Biochemist: The target is phosphoribosyl-ATP pyrophosphatase from Eubacteriales: MNQNNVIKDLYEIIEDRKINPGENSYTSYLFEKGLDKILKKVGEECSEVIIGSKNNNKNEIIYEISDLIYHILVLMVEQNIKLEDIEKELSKRREKTGNKKPERIGVDKNS

The starting antibody Fv is: VH: EVQLVESGGGLVQPGGSLRLSCAASGFTFDDYEMHWVRQAPGKGLEWVAYINIKYDLKSYADSVKGRFTISADTSKNTAYLQMNSLRAEDTAVYYCARGEKGYAGYLDYWGQGTLVTVSS VL: DIQMTQSPSSLSASVGDRVTITCRASQSIFFGLAWYQQKPGKAPKLLIYSASFLESGVPSRFSGSRSGTDFTLTISSLQPEDFATYYCQQVFSFPYTFGQGTKVEIK

Co-folded model of the target and the binder:
Amino acid sequence: MNQNNVIKDLYEIIEDRKINPGENSYTSYLFEKGLDKILKKVGEECSEVIIGSKNNNKNEIIYEISDLIYHILVLMVEQNIKLEDIEKELSKRREKTGNKKPERIGVDKNS
Amino acid sequence: EVQLVESGGGLVQPGGSLRLSCAASGFTFDDYEMHWVRQAPGKGLEWVAYINIKYDLKSYADSVKGRFTISADTSKNTAYLQMNSLRAEDTAVYYCARGEKGYAGYLDYWGQGTLVTVSS
Amino acid sequence: DIQMTQSPSSLSASVGDRVTITCRASQSIFFGLAWYQQKPGKAPKLLIYSASFLESGVPSRFSGSRSGTDFTLTISSLQPEDFATYYCQQVFSFPYTFGQGTKVEIK
Repeated sequence: MNQNNVIKDLYEIIEDRKINPGENSYTSYLFEKGLDKILKKVGEECSEVIIGSKNNNKNEIIYEISDLIYHILVLMVEQNIKLEDIEKELSKRREKTGNKKPERIGVDKNS
Repeated sequence: EVQLVESGGGLVQPGGSLRLSCAASGFTFDDYEMHWVRQAPGKGLEWVAYINIKYDLKSYADSVKGRFTISADTSKNTAYLQMNSLRAEDTAVYYCARGEKGYAGYLDYWGQGTLVTVSS
Repeated sequence: DIQMTQSPSSLSASVGDRVTITCRASQSIFFGLAWYQQKPGKAPKLLIYSASFLESGVPSRFSGSRSGTDFTLTISSLQPEDFATYYCQQVFSFPYTFGQGTKVEIK
């Protein structure tokens, strides 16, 4: 099975949790509380990434970036934003760069 | 170093009560979820309860609902399992385990367990 | 509740053998599955999370995979320290149920 789809898999799990709530999981709690709570968590986790980076601790940075990504995906599900929507936007920006050329150059792998 | 140390197990009669403790160290306690998992002698693992410490979100296995209560004290970095109305089938080694917060409770660190024996 | 049906209940194998253990979920759990190893008298140890990702410090001879609701733990070349009981656990929906375990014994 293709492991390079971890973000997609996580998105699908979060999406299912919104559609099928049922218990006191953290994900269900976030959707129950709604957009303002989710936005607050995104801001908090972004701050933790900054702190971890200032501490120069690679494992802490990886942990906090992963937690930030999780909350961004919750935000996307809450707002009905698909991973494909992000891909399309990034592809559009690549086409606008450099007065170019039909040849595609790699874009950011983490957006 | 992440460490989880359970205590409070022992021998108790049916209908009795015990409180288990899980002292945690080596990580930011309220950034994680804590779980209790039990294992009857010679048997498999059974998930018992969880708490999201920061938001006080809790869930229980059906076999213990109404009898067991999970809690946490962030000032002591300790999770608790209050076990009431104990039955013979509650006899087990009780483990506390740490789960990642967020969408899943993968149990990445476990204590050594504490034995609870419910017998006349 | 989601039932996790683990098979086989036990198996005998020799050092160097390829070992395969399976779990089937009674409904979709996506990739919400973990594998644990437990030796007698010890607490379980996380091997695989999210169905297929190795936990830090776990040897690369362990691998996990998913096909629908069927999940597989594979040990590509069994070592003496791998004789243990293995459990799957779904971590998608409470209660987070375990399979009944697979005891891997020396032949």

Structural biologist: Every structure and binding outcome here is a computed prediction, with no measurement behind it.

Biochemist: Numbering each chain sequentially, with H: for heavy, L: for light and no prefix for the target, what does H:lysine 58 to isoleucine do?

Structural biologist: Computed binding goes down. In CDR-H2, H:Lys58 hydrogen-bonds through its backbone to Asn24 in a target loop. The isoleucine candidate cannot be placed reliably, and since it has the same backbone groups, the contacts don't explain why.

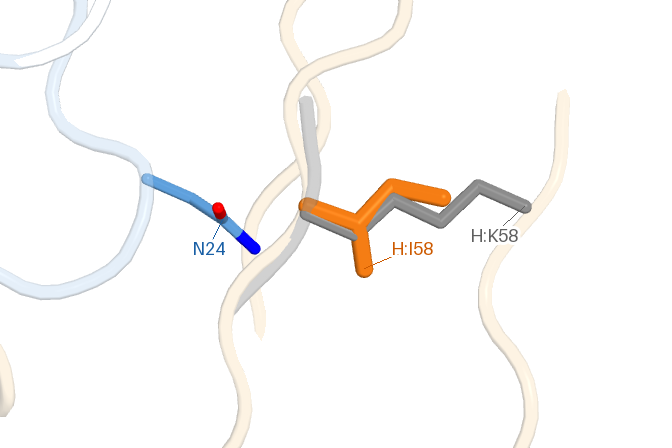
H:lysine 58 to isoleucine, with the old side chain in gray, the new one in orange and target Asn24 in blue. The close-ups each come from a single predicted structure, whose polar contacts are dashed; the discussion ignores those that don't recur across predictions.

Biochemist: What about L:phenylalanine 94 to valine?

Structural biologist: That lowers computed binding. L:Phe94, in CDR-L3, rests against Glu23 and Ser25, and its backbone hydrogen-bonds to Glu23. With valine, no dependable binding arrangement emerges. The smaller side chain may cover too little of this loop.

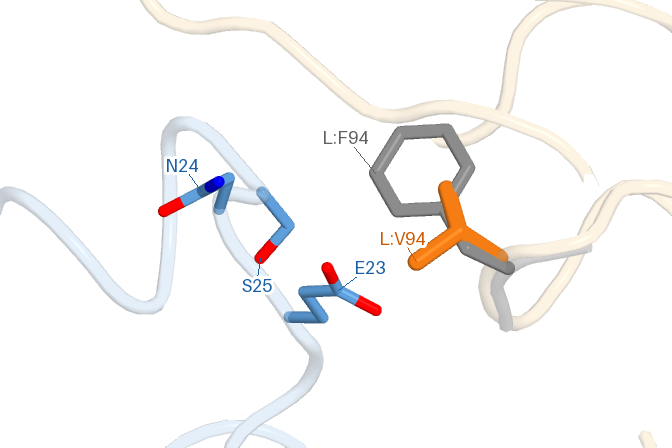
L:phenylalanine 94 to valine, beside target Glu23, Asn24 and Ser25.

Biochemist: And L:phenylalanine 94 to aspartate?

Structural biologist: Computed binding falls here too, and the antibody's placement is uncertain. Aspartate removes the ring that lies against Glu23 and Ser25, and its negative charge could also repel Glu23.

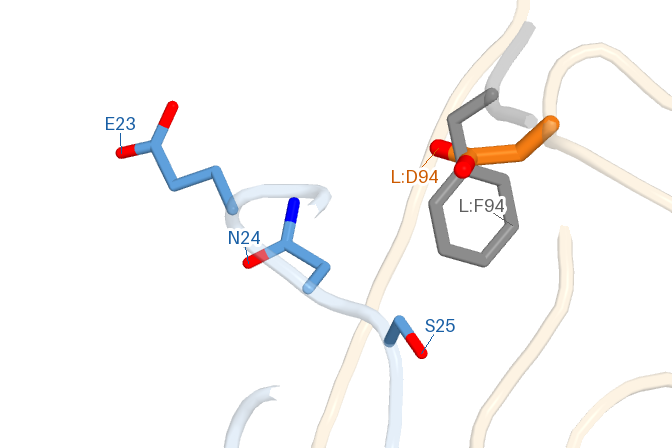
L:phenylalanine 94 to aspartate, with target Glu23, Asn24 and Ser25.

Biochemist: How does H:glycine 102 to histidine fare?

Structural biologist: Computed binding goes up, making this candidate the current lead. The CDR-H3 glycine only grazes Tyr26, Thr27 and Tyr70. Histidine packs against Tyr26, Asp67 and Tyr70 and hydrogen-bonds to Asp67. A polar ring seems well suited to a space bordered by aromatics and an acid, apparently outweighing a lost contact between L:Phe30 and Asp16.

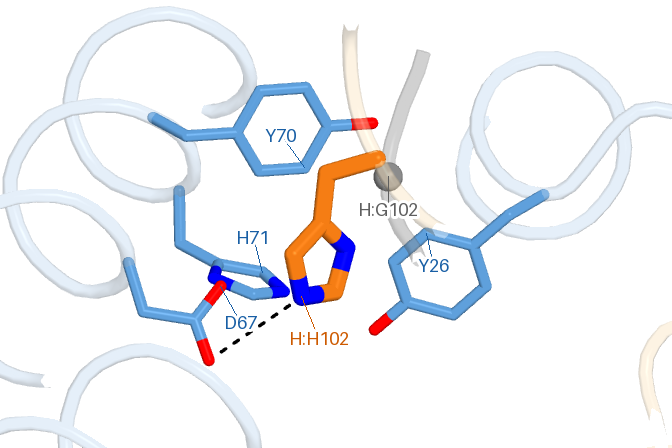
H:glycine 102 to histidine, among target Tyr26, Asp67, Tyr70 and His71.

Biochemist: With H:His102 in place, what comes of L:phenylalanine 94 to valine?

Structural biologist: A large drop in computed binding. In the current lead, phenylalanine contacts Ser25 and makes its backbone hydrogen bond to Glu23. Valine keeps neither interaction and merely brushes Glu23, which suggests that the ring helps hold the backbone in position.

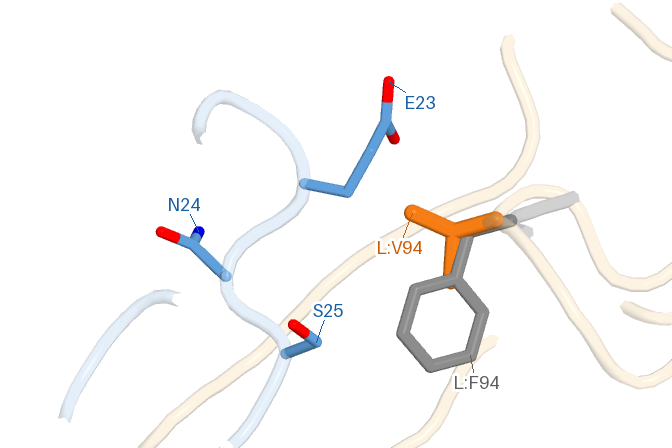
L:phenylalanine 94 to valine, near target Glu23, Asn24 and Ser25.

Biochemist: What happens with H:leucine 57 to threonine?

Structural biologist: Computed binding goes down sharply. This CDR-H2 leucine sits against Asn24 and Tyr29, whereas the threonine candidate has no trustworthy placement. A shorter, more polar side chain probably cannot match leucine's hydrophobic contact with the tyrosine ring.

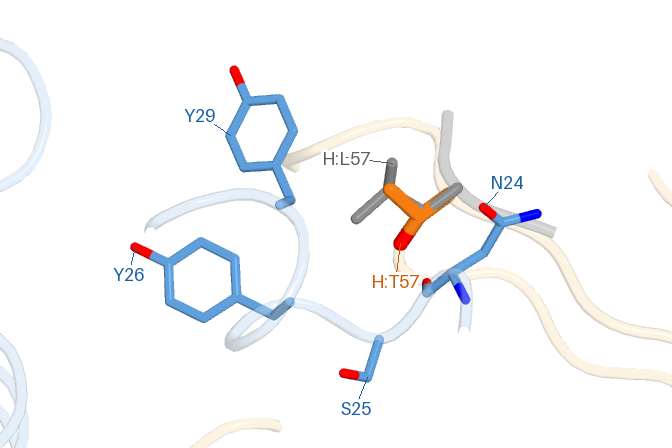
H:leucine 57 to threonine, overlaid on the earlier design's pose, with target Asn24, Ser25, Tyr26 and Tyr29.

Biochemist: How about L:phenylalanine 94 to tryptophan?

Structural biologist: It brings computed binding down. Tryptophan keeps the Ser25 contact and also leans on Glu23, but the hydrogen bonding changes: the bond from the antibody's backbone gives way to one directed at Glu23's backbone. The larger ring may shift how the loops meet, so being aromatic does not seem sufficient.

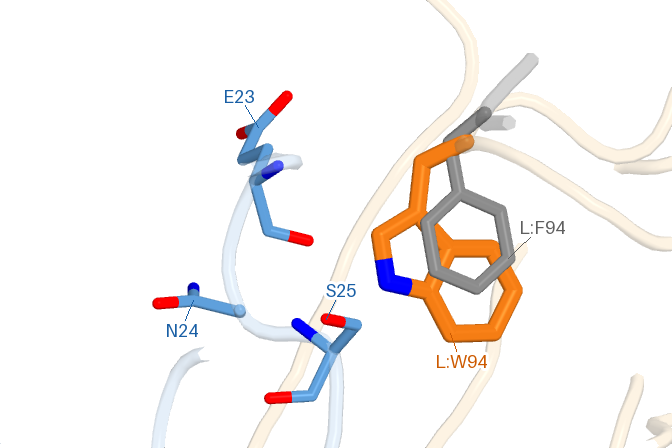
L:phenylalanine 94 to tryptophan, alongside target Glu23, Asn24 and Ser25.

Biochemist: Suppose a candidate combines L:serine 93 to glutamate with L:phenylalanine 94 to proline.

Structural biologist: Computed binding declines. L:Ser93 has a glancing contact with Glu23, and L:Glu93 an equally faint one with Arg17. L:Pro94 loses both the Ser25 packing and the Glu23 hydrogen bond. Proline lacks an aromatic ring and a backbone amide hydrogen, either of which could matter, but the two mutations' effects cannot be separated.

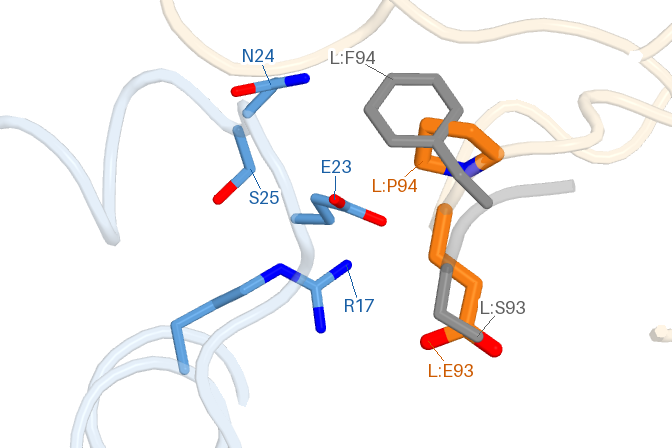
L:serine 93 to glutamate and L:phenylalanine 94 to proline, with target Arg17, Glu23, Asn24 and Ser25.

Biochemist: What does L:glycine 32 to leucine do?

Structural biologist: It raises computed binding and joins H:His102 in the current lead. The CDR-L1 glycine has no lasting contact with the target, while leucine reaches Ile13 on a helix. Pairing these aliphatic side chains plausibly buries more hydrophobic surface, although L:Phe31 loses its contact with Leu10.

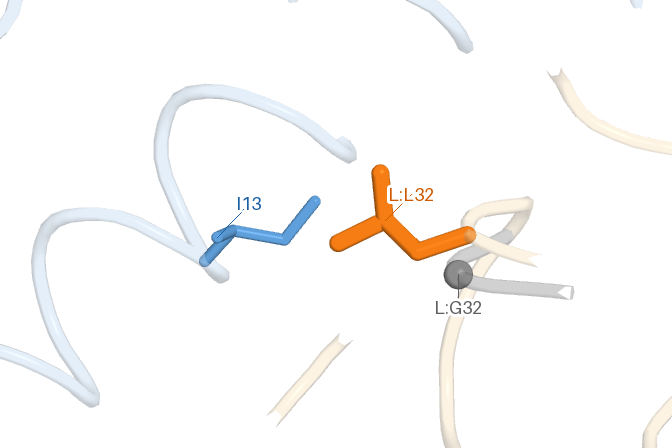
L:glycine 32 to leucine, next to target Ile13.

Biochemist: And H:leucine 57 to lysine together with H:histidine 102 to lysine?

Structural biologist: Computed binding falls steeply, with no reliable model of the complex. In the current lead, H:Leu57 contacts Tyr29, while H:His102 nestles among Tyr26, Asp67, Tyr70 and His71 and hydrogen-bonds to Asp67. Flexible, charged lysines may fit these largely aromatic surroundings poorly, though this pair alone cannot apportion the loss.

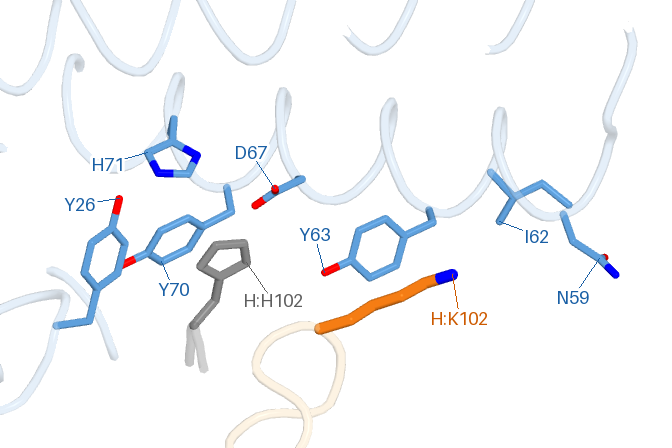
H:histidine 102 to lysine, overlaid on the earlier design's pose, with target residues including Tyr26, Asp67, Tyr70 and His71.

Biochemist: Where does L:leucine 32 to phenylalanine take things?

Structural biologist: Computed binding goes down. Both side chains pack against Ile13, but with phenylalanine here, L:Phe92 loses its contact with Asp16. The ring gains no new partner, and its bulk may disturb the neighbouring loop.

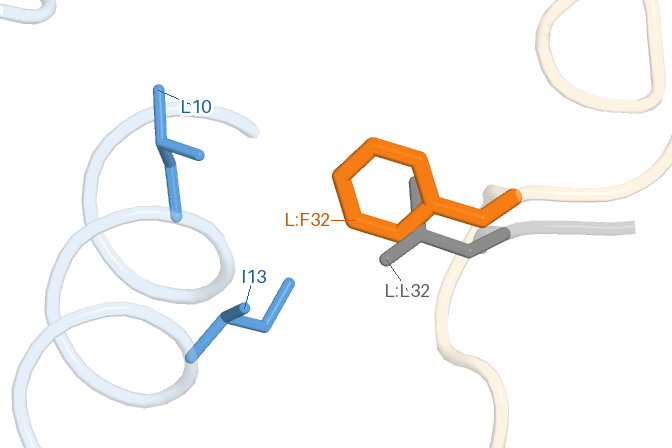
L:leucine 32 to phenylalanine, beside target Leu10 and Ile13.

Biochemist: What about L:phenylalanine 92 to asparagine?

Structural biologist: Computed binding is about the same, so the current lead stays. Asparagine gives up the ring's contacts with Ile13 and Asp16 but retains the backbone hydrogen bond to Arg17. That bond may matter more than the packing, which also cautions against blaming the previous candidate's decline on Asp16 alone.

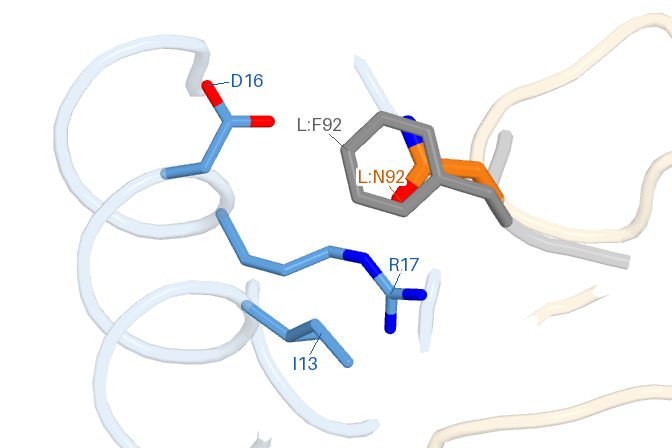
L:phenylalanine 92 to asparagine, with target Ile13, Asp16 and Arg17.

Biochemist: How does H:serine 59 to histidine turn out?

Structural biologist: Computed binding drops. The CDR-H2 serine has no consistent target partner. Histidine adds a hydrogen bond to the backbone of Glu23, and L:Ser93 gains one to Glu23 as well. These contacts don't account for the drop, though in general a new hydrogen bond need not repay the cost of stripping water from polar groups.

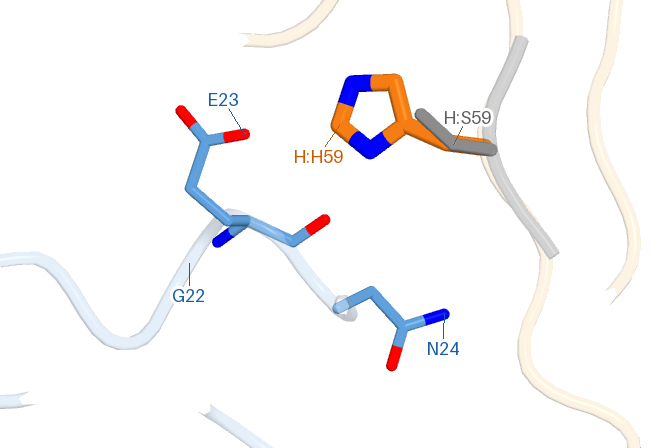
H:serine 59 to histidine, near target Gly22, Glu23 and Asn24.

Biochemist: And H:lysine 58 to threonine?

Structural biologist: Computed binding holds roughly level, and the current lead keeps lysine. The backbone hydrogen bond to Asn24 survives, so lysine's charge and length appear dispensable. Threonine branches near the backbone just as isoleucine does, so the earlier loss might instead reflect isoleucine's hydrophobicity or the different parent design.

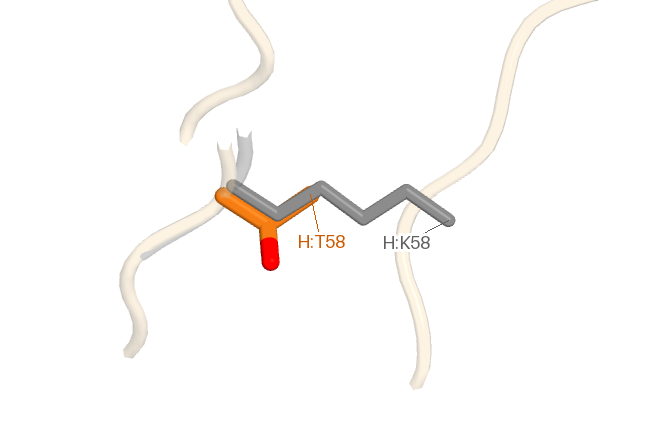
H:lysine 58 to threonine, with no target residue near enough to be drawn.

Biochemist: What comes of H:serine 59 to threonine?

Structural biologist: Little change in computed binding, and the mutation is not carried forward. Where serine makes no persistent contact, threonine just skims Glu23 and Asn24. Its extra methyl group presumably buries too little surface to matter.

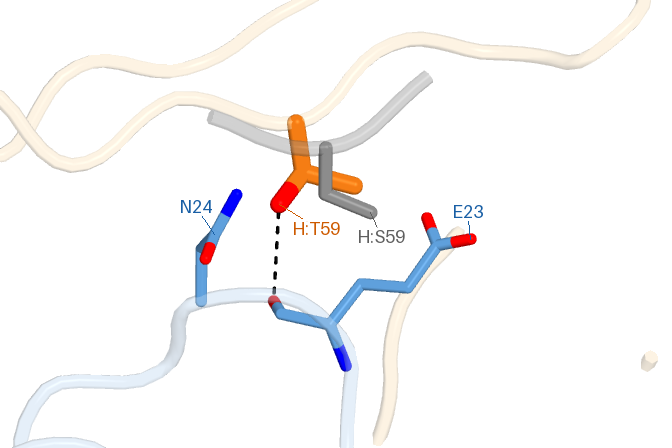
H:serine 59 to threonine, beside target Glu23 and Asn24.

Biochemist: Consider H:tyrosine 55 to serine with H:tyrosine 103 to serine.

Structural biologist: Computed binding goes far down. H:Tyr55 in CDR-H2 lies against Tyr26 and Tyr29, and H:Tyr103 in CDR-H3 against Leu10 and Tyr70. With two serines, the antibody finds no convincing position. Losing broad aromatic surfaces is a likely cause, but neither mutation is isolated.

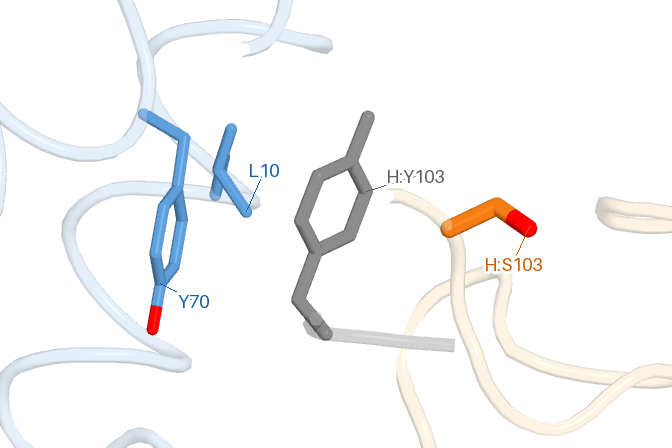
H:tyrosine 103 to serine, overlaid on the earlier design's pose, with target Leu10 and Tyr70.

Biochemist: What does H:leucine 57 to lysine do by itself?

Structural biologist: It sends computed binding down sharply. Leucine packs against Tyr29, while the lysine candidate's placement is unresolved. Taken with the threonine result, this suggests a need for a nonpolar side chain here. The mutation could also explain the double-lysine loss on its own, leaving the effect of H:Lys102 unknown.

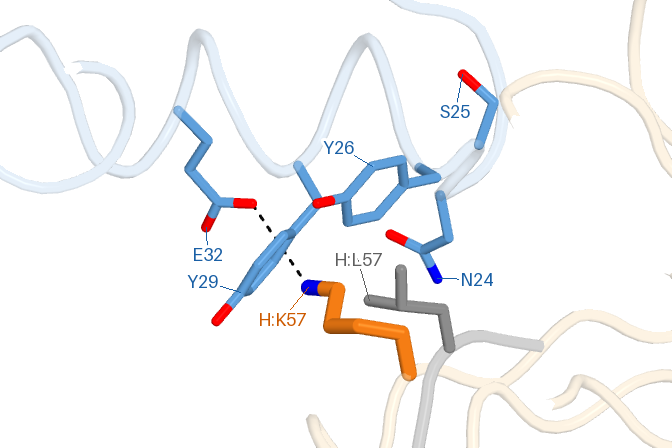
H:leucine 57 to lysine, with target Asn24, Ser25, Tyr26, Tyr29 and Glu32.

Biochemist: And L:phenylalanine 30 to tyrosine with L:valine 91 to threonine?

Structural biologist: Computed binding goes up, and this candidate becomes the current lead. In CDR-L1, L:Tyr30 packs against Asp9, Glu12 and Ile13 just as phenylalanine does. In CDR-L3, L:Thr91 has only marginal contact with Arg17, like valine. Added hydroxyls may suit these charged surroundings, but the unchanged contacts don't explain the gain, and neither mutation can take sole credit.

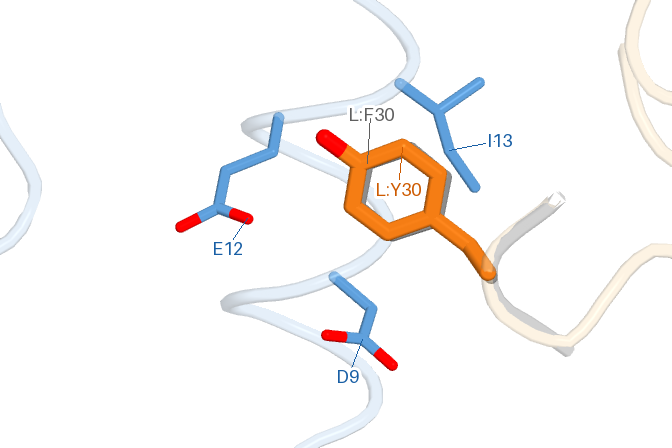
L:phenylalanine 30 to tyrosine, against target Asp9, Glu12 and Ile13.

Biochemist: Which design is best overall?

Structural biologist: That one, carrying H:His102, L:Tyr30, L:Leu32 and L:Thr91. Its computed binding is far above the starting design's, and its interface is predicted with moderate confidence. Its sequence is: VH: EVQLVESGGGLVQPGGSLRLSCAASGFTFDDYEMHWVRQAPGKGLEWVAYINIKYDLKSYADSVKGRFTISADTSKNTAYLQMNSLRAEDTAVYYCARGEKHYAGYLDYWGQGTLVTVSS VL: DIQMTQSPSSLSASVGDRVTITCRASQSIYFLLAWYQQKPGKAPKLLIYSASFLESGVPSRFSGSRSGTDFTLTISSLQPEDFATYYCQQTFSFPYTFGQGTKVEIK

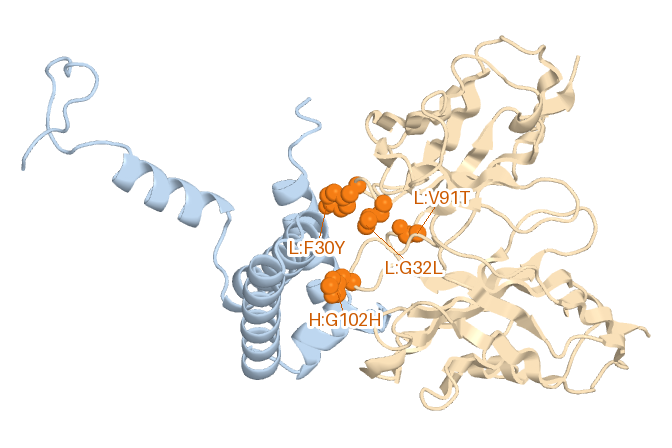
The whole final complex, with the target in pale blue, the antibody in pale orange and side chains that differ from the start as orange spheres.

Biochemist: So what does this target want from a binder?

Structural biologist: The predictions favor filling unused space with side chains of suitable size and chemistry. Around Asp67 and Tyr70, that means a ring that both packs and hydrogen-bonds, as H:His102 does, beside the salt bridge from H:Lys101 to Asp67. On the helix bearing Ile13, they favor leucine at L:32 over glycine or phenylalanine, with aromatic L:Tyr30 and L:Phe31 alongside. The benefit of L:Tyr30 and L:Thr91 is supported only as a pair.

They also favor keeping hydrophobic H:Leu57 against Tyr29, the H:Tyr55 and H:Tyr103 pair against the target's tyrosines, and L:Phe94 on the loop from Glu23 to Ser25. H:58 and L:92 hydrogen-bond through their backbones and tolerate threonine and asparagine, respectively.

For computed binding, the things to avoid are polar or charged replacements at H:57, shrinking both of those heavy-chain tyrosines, isoleucine at H:58 and histidine at H:59. The same goes for replacing L:Phe94, where smaller, acidic and larger side chains all fall short.